# Nanobody mutants against a pyridoxamine 5'-phosphate oxidase domain protein

The target was the pyridoxamine 5'-phosphate oxidase N-terminal domain-containing protein from Microbacteriaceae.

Target sequence: MLTDDARSFLSEYHLATLSTVGRSGRVHAVPVGFTYEDGVVRVIGSRGTQKFVNAARSGRASICSVDGGRWISFEGTARVSDDADAVAHAVDLYAARYRQPRVNPDRVVLEIAVERTLGSAALRA

Starting nanobody, numbered sequentially along the chain: QWQLVESGGGLVQAGGSLRLSCTASGFTISTYIMGWYRQTAGNEREWVAVISPWGATNYADSVKGRFTISRDNAKNTVYLQMNSLKPEDTAVYYCAAMNYEGGKTLRYWGQGTPVTVSS

Modelled complex:
Amino acid sequence: MLTDDARSFLSEYHLATLSTVGRSGRVHAVPVGFTYEDGVVRVIGSRGTQKFVNAARSGRASICSVDGGRWISFEGTARVSDDADAVAHAVDLYAARYRQPRVNPDRVVLEIAVERTLGSAALRA
Amino acid sequence: QWQLVESGGGLVQAGGSLRLSCTASGFTISTYIMGWYRQTAGNEREWVAVISPWGATNYADSVKGRFTISRDNAKNTVYLQMNSLKPEDTAVYYCAAMNYEGGKTLRYWGQGTPVTVSS
């Protein structure tokens, strides 16, 4: 269950670092936009990029969003989907938080089923 | 039967203001992402503004600072306050309600309300 402060943070314009594990065990970390809904973190982007290749292979991902002393981190089981409804929903959520993304026929969505949440004191339940 | 009904459109001089309303019947908007889109003849429908169930708002660059979207869940209504209107804002404005349920994206559209901004 999210606190009101966490809900506010997740609606504000904050990017995050998405961390995934490559074939060799090497950590890959890149900036992304993300949304949170009912225990699911979503990241949209183009199929075949390293973050999605890693997440699909390992089944794991972690995301951390920081604004000064306020931060929240989510980790869990990851999957990458090209299902039209799943992608459309992720785009609707992204648009509400950030902006309408450009048309992208290669778009996929990384979905992280959140198993662990960490954060600064005000954002923790 | 679900319905979205827009109102408040009309003729206005450039620099003027209009307030559009969109009221839902047959469903409650409280869990829906609500949005406004617009369309001119011969063109695709253009995203204008969106508001999440939690009150987060976002706008197309062309309207940022001039338009404000808001929602009143108790009245089952979403609004678009349009200030400093320009002739380029002339379009039919559509309300949309969007949700995700059972693995499917749900998307409902209104009939549209025309807005004409004269020079």

All structures and binding outcomes here were predicted by computation, and none was measured in an assay.

## 1. Thr105Phe and Arg107Asn

Both mutations fell in CDR3 of the starting nanobody, the first parent sequence. Thr105 had hydrogen-bonded with target Asp85 and rested against Ala88, while Arg107 had formed a salt bridge with target Asp92. The mutant was predicted to bind less avidly than the parent sequence and was dropped.

It could not be placed reliably on the target. Phenylalanine lacks threonine's hydroxyl and asparagine lacks arginine's charge, so either mutation may have weakened the hold on this acidic helix.

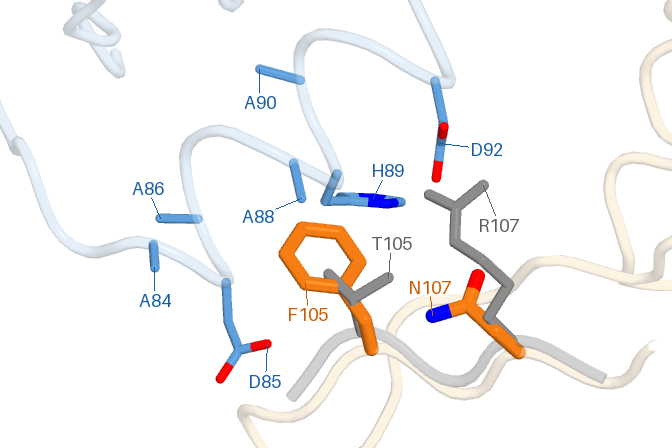
Thr105Phe and Arg107Asn overlaid on the parent's pose, with old side chains in gray, new ones in orange and target residues, including Asp85, Ala88 and Asp92, in blue. Only one of the repeated predictions is pictured each time, with dashes for its possible hydrogen bonds; the text follows the consensus of the predictions, so the two can differ.

## 2. Met98Arg and Gly103His

In CDR3, Met98 had packed against target Asp92, and Gly103 had grazed target Asp83 and Asp85. The pair was computed to be detrimental to binding and was not kept.

No dependable binding mode emerged. Although arginine might seem to suit a nearby aspartate, it may not have fitted methionine's space, or the loop may have needed glycine's flexibility.

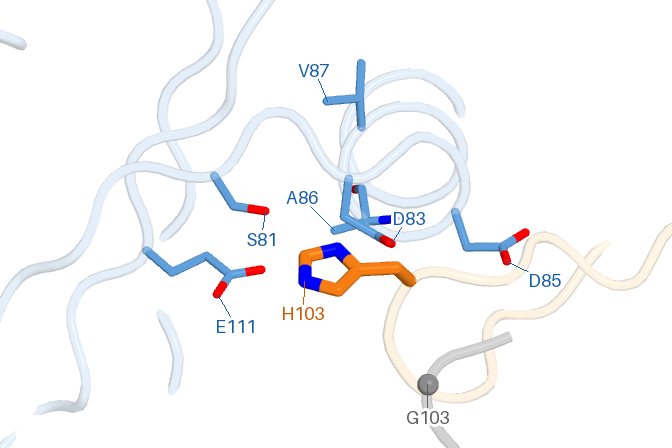
Gly103His overlaid on the parent's pose, near target Asp83 and Asp85.

## 3. Tyr100Thr

Tyr100 in CDR3 had lain against target Asp85, Ala86 and His89. Predicted binding was impaired, so the tyrosine stayed.

The mutant's position on the target was uncertain. A short threonine probably could not cover the helical surface that the aromatic ring had spanned.

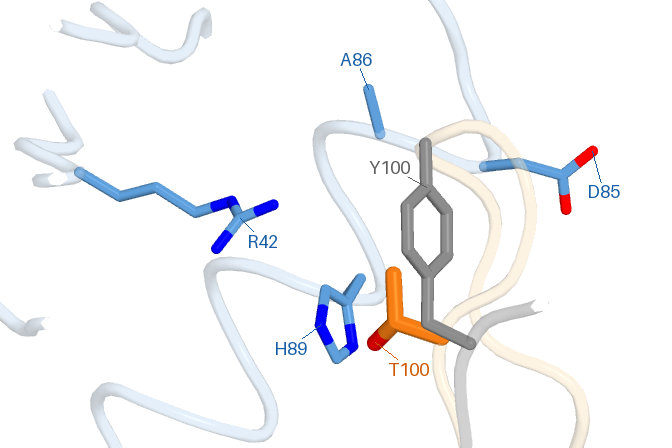
Tyr100Thr superposed on the parent's pose, beside target Asp85, Ala86 and His89.

## 4. Val50Glu and Arg107Lys

Val50 in CDR2 had touched target Ala96, and Arg107 in CDR3 had paired with target Asp92. Binding was expected to be weaker than that of the parent sequence, which was retained.

The modelled complex was too uncertain to assign contacts. Glutamate may have buried a charge against the alanine's methyl group, and lysine may have imitated arginine poorly, but the two effects were not separated.

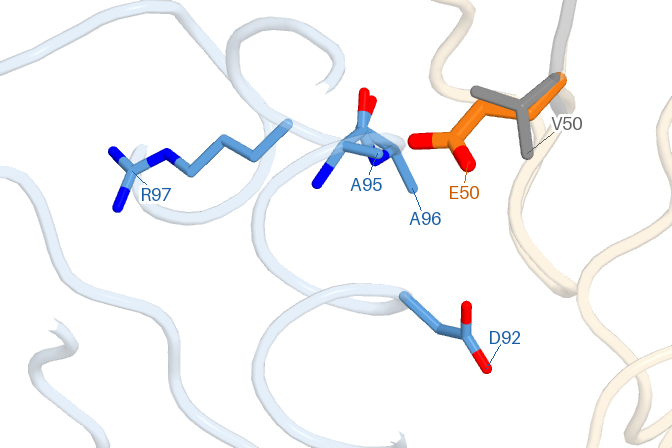
Val50Glu laid onto the parent's pose, near target Asp92 and Ala96.

## 5. Thr105His

This mutation changed only Thr105, the CDR3 residue that had contacted target Asp85 and Ala88. The mutant was predicted to bind far more avidly and became the parent sequence.

His105 kept the hydrogen bond from its backbone to target Asp85, packed against Asp85, Ala88 and His89, and added a hydrogen bond to Asp92. Elsewhere, binder Trp54 met target Glu37, while binder Asp61 lost its salt bridge to target Arg99. The imidazole probably suited this helix by offering both a flat packing face and a hydrogen-bond donor.

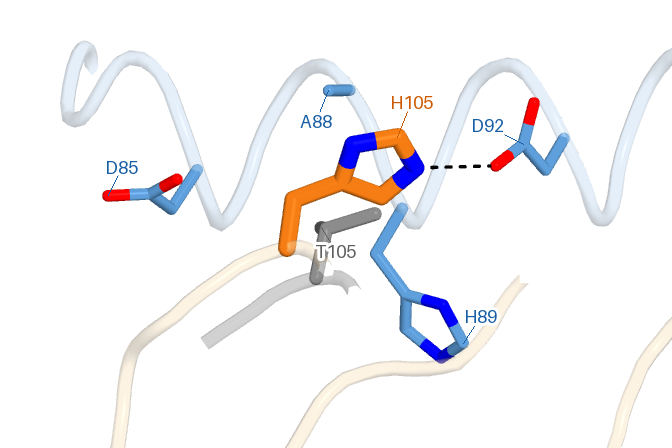
Thr105His with target Asp85, Ala88, His89 and Asp92.

## 6. Lys104Tyr

Lys104 in CDR3 had made only glancing contact with target Asp85. The mutation was predicted to be highly detrimental to binding and was discarded.

The mutant had no well-defined placement, and the old contact was too light to explain so large a loss. Lysine may have contributed longer-range attraction to the acidic surface, or the tyrosine ring may have disturbed the loop.

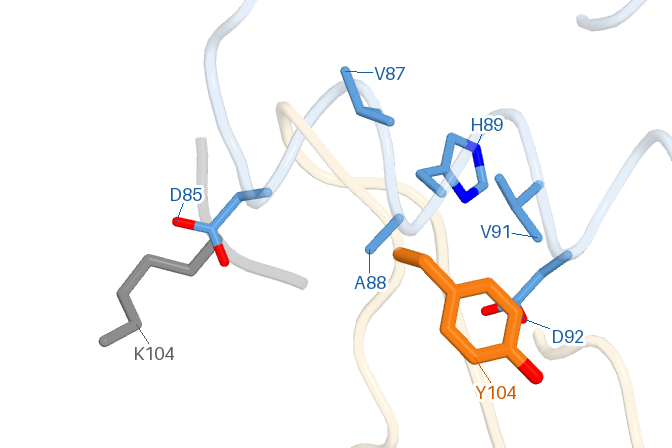
Lys104Tyr overlaid on the parent's pose, near target Asp85, Ala88 and Asp92.

## 7. Ala56Gly

Ala56 in CDR2 had rested against target Ser11. Modelled binding was essentially unchanged, and the parent sequence kept its alanine.

Gly56 made no persistent contact with the target, suggesting that the methyl group's contact with the serine was worth little.

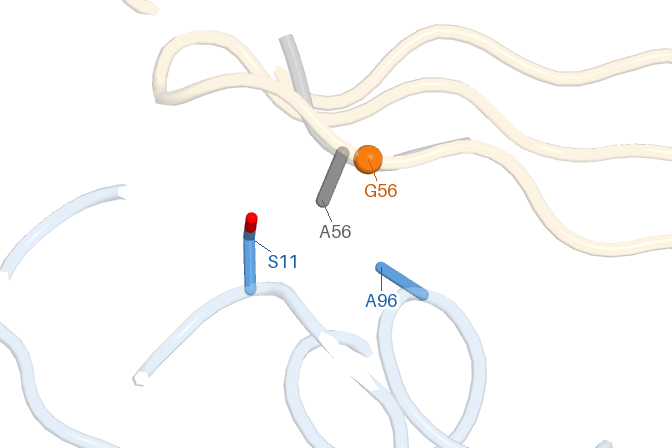
Ala56Gly with target Ser11 and Ala96.

## 8. Trp54Arg and Ala56Gly

In CDR2, Trp54 had packed against target Glu37 and Leu93, and Ala56 against target Ser11. Binding was expected to be much weaker than the parent sequence's, and neither mutation was kept.

No reliable complex was obtained. Because Ala56Gly alone had been about neutral, Trp54Arg was the likelier cause. A possible charge pair with the glutamate apparently could not replace the broad indole surface.

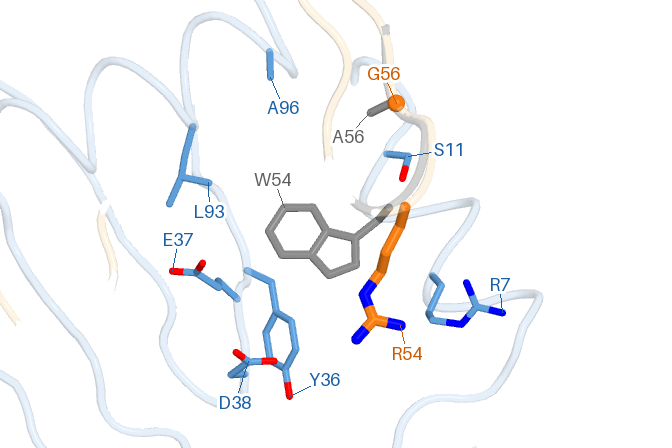
Trp54Arg and Ala56Gly superposed on the parent's pose, near target Ser11, Glu37 and Leu93.

## 9. Asn58Val

Asn58 in CDR2 had hydrogen-bonded to the backbone of target Ala95 and Tyr98 and touched Ala96. The mutant was predicted to bind more avidly than the parent sequence, and Val58 was carried forward.

Valine packed against target Ala96 and Arg97. Binder Ile33 also gained contact with target Ala96, while binder Trp54 lost contact with target Glu37. Compact nonpolar packing may have been worth more here than hydrogen bonds, which must repay the cost of shedding water.

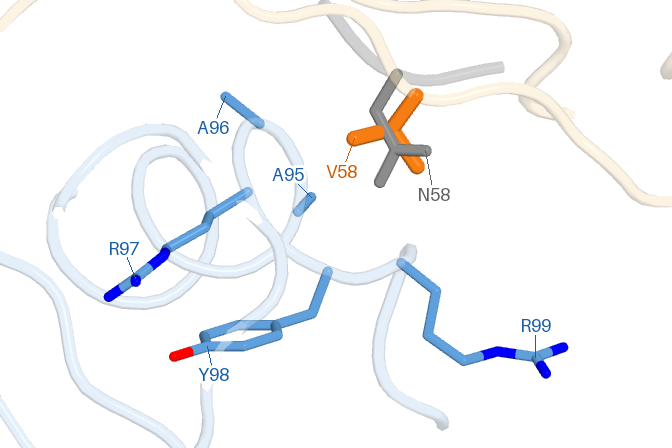
Asn58Val with target Ala95, Ala96, Arg97 and Tyr98.

## 10. Val58Gln

Binder Val58 had sat against target Ala96 and Arg97. Replacing it with glutamine was computed to be detrimental to binding, so valine remained.

Gln58 packed against target Ala96, Arg97 and Tyr98 and hydrogen-bonded to the backbone of the latter two. Binder Trp54 gained contact with target Leu93, but binder Ile33 lost target Ala96. As with asparagine, the bonds may not have made up for burying a polar amide.

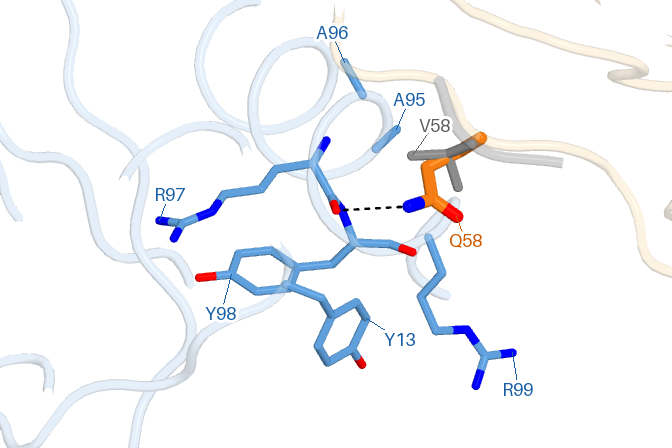
Val58Gln with target Ala96, Arg97 and Tyr98.

## 11. Tyr32Phe and Pro53Lys

Neither Tyr32 in CDR1 nor Pro53 in CDR2 had maintained contact with the target. Predicted binding was improved, and both mutations entered the parent sequence.

Lys53 formed salt bridges with Glu37 and Asp38 of the target, whereas Phe32 still had no stable partner. The new charge pairing was the more obvious explanation, although neither mutation was tested alone.

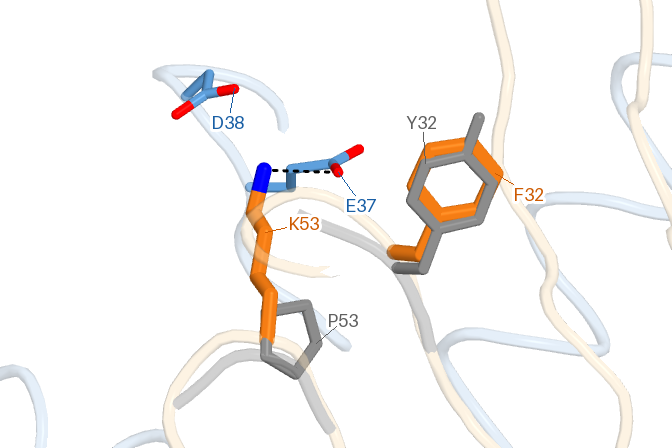
Pro53Lys and Tyr32Phe with target Glu37 and Asp38.

## 12. Lys53His

Binder Lys53 had bridged to target Glu37 and Asp38. With histidine, binding was expected to be weaker than the parent sequence's, so lysine was retained.

His53 only brushed target Glu37. Being shorter and mostly uncharged at neutral pH, histidine probably lacked both the reach and the charge for this acidic pair.

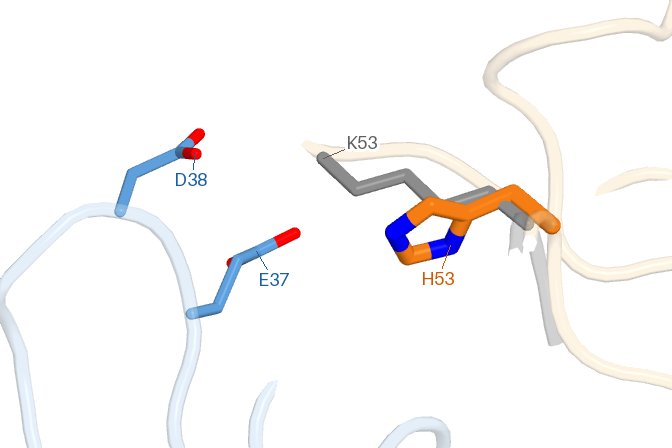
Lys53His with target Glu37 and Asp38.

## 13. Ser52Thr

Ser52 in CDR2 had lightly touched target Ala96. The mutant was predicted to bind far less avidly than the parent sequence and was set aside.

Thr52 made the same faint contact, but binder Lys53 lost its salt bridge to target Glu37, and binder Val58 lost the contact it had by then made with target Tyr98. The extra methyl group may have shifted CDR2, since the local contact did not explain the loss.

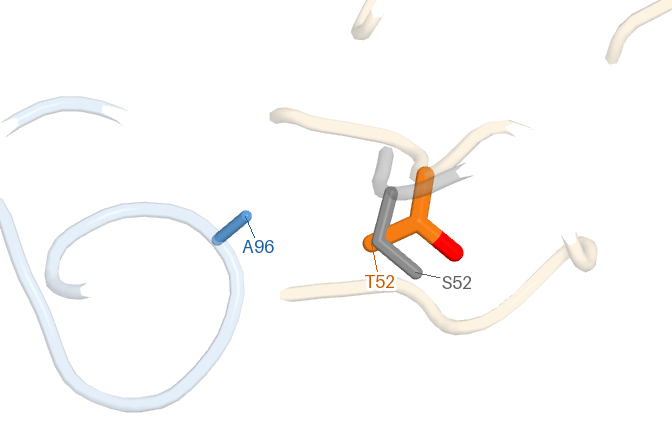
Ser52Thr with target Ala96.

## 14. Asn99Arg and Arg107Lys

In CDR3, Asn99 had skimmed target His89, and Arg107 had held its salt bridge with target Asp92. Together the mutations were predicted to be detrimental to binding and were not adopted.

Neither new side chain engaged the target consistently. Binder Lys53 also lost target Asp38, and binder Val58 lost target Tyr98. Lysine may have lacked the reach and geometry of Arg107's guanidinium group, though Asn99Arg could have contributed too.

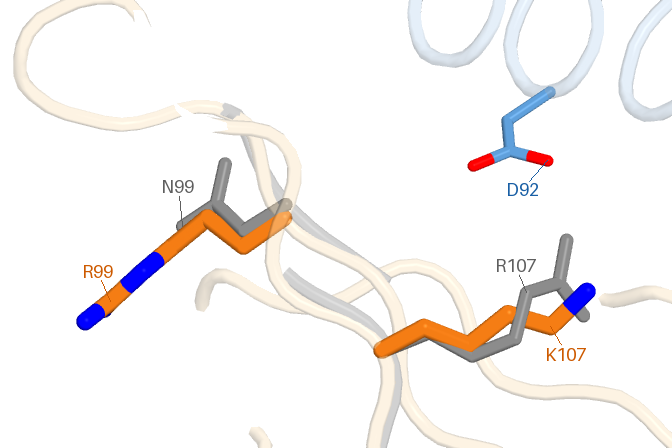
Arg107Lys and Asn99Arg with target Asp92.

## 15. Val58Pro

In this parent sequence, Val58 had packed against target Ala96, Arg97 and Tyr98. Modelled binding was impaired, and the mutant was dropped.

Pro58 touched the same residues. Binder Asp61 regained its salt bridge with target Arg99, while binder Lys53 lost the one with target Asp38. Local packing did not explain the result, but proline's constrained backbone and missing amide hydrogen may have strained CDR2.

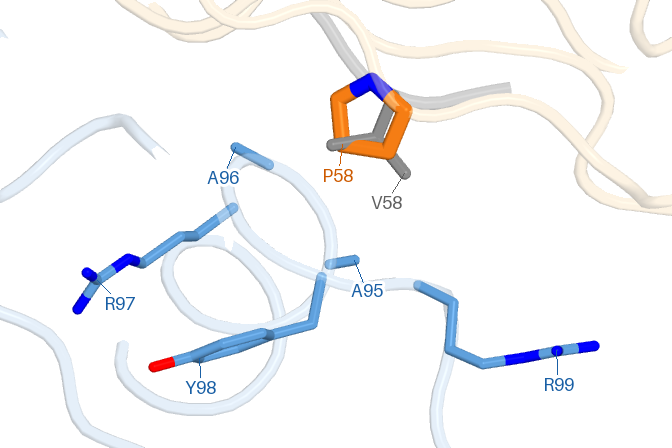
Val58Pro with target Ala96, Arg97, Tyr98 and Arg99.

## 16. Val58Leu

Leucine replaced binder Val58, which had lain along target Ala96, Arg97 and Tyr98. Binding was expected to be much weaker than the parent sequence's, and valine stayed.

Leu58 kept only the contact with target Tyr98. Hydrophobicity alone seemed insufficient, and the longer leucine probably could not settle where the compact, beta-branched valine had.

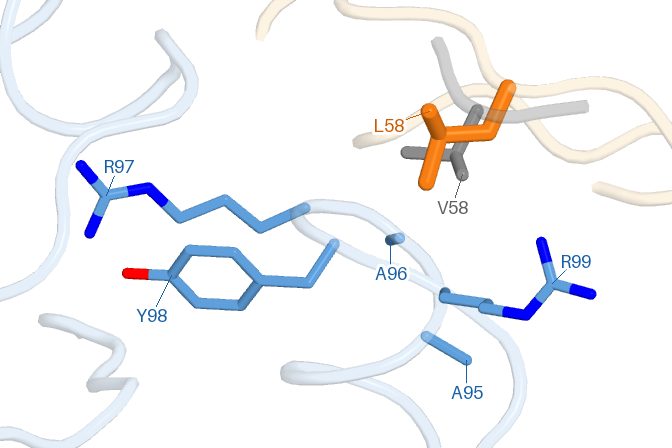
Val58Leu with target Ala96, Arg97 and Tyr98.

## 17. Tyr100Asn

Tyr100 in CDR3 had continued to cover target Asp85, Ala86 and His89. The mutant was predicted to bind far less avidly than the parent sequence and was not kept.

Its placement on the target was unresolved. Like threonine, asparagine is small and polar, so both results pointed to a need for the ring's packing surface.

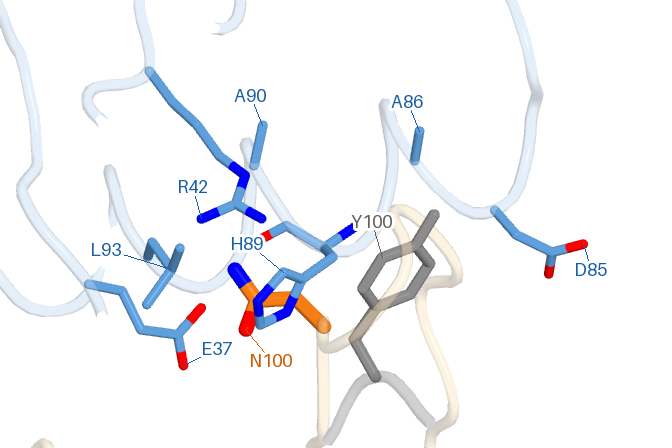
Tyr100Asn laid onto the parent's pose, beside target Asp85, Ala86 and His89.

## The best design and what the predictions favored

The best design was mutant 11, which carried Tyr32Phe, Pro53Lys, Asn58Val and Thr105His. It was predicted to bind far better than the starting nanobody, with a confidently modelled interface.

Final sequence: QWQLVESGGGLVQAGGSLRLSCTASGFTISTFIMGWYRQTAGNEREWVAVISKWGATVYADSVKGRFTISRDNAKNTVYLQMNSLKPEDTAVYYCAAMNYEGGKHLRYWGQGTPVTVSS

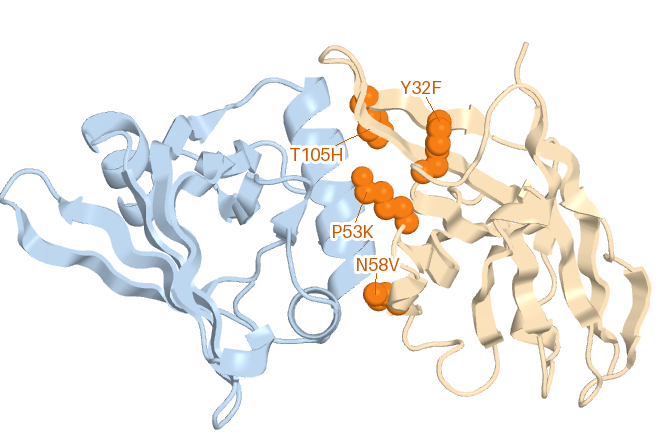
The whole final complex, with the target in pale blue, the binder in pale orange and side chains that differ from the start as orange spheres.

Along the target's acidic helix, the predictions favored rings and complementary polar groups in CDR3. Binder Tyr100 covered target Asp85, Ala86 and His89, and binder His105 combined ring packing with a hydrogen bond to target Asp92. That aspartate also met binder Met98 and formed a salt bridge with binder Arg107, which was never mutated alone.

Around target Ala96, they favored compact nonpolar side chains, supplied by binder Ile33, Val50 and Val58. At position 58, valine outranked both amides, proline and leucine. Near target Glu37 and Asp38, they favored a long, positive side chain at binder position 53, next to a broad aromatic one, Trp54, which packed against target Arg7 and Glu37.

The predictions argued against shrinking binder Tyr100 and, less directly, against putting charges at binder positions 50, 54 and 98 or replacing Arg107. Light contact did not make a binder position safe to change: Ser52Thr and Lys104Tyr both carried large predicted costs, whereas Ala56 could lose its methyl group with little effect.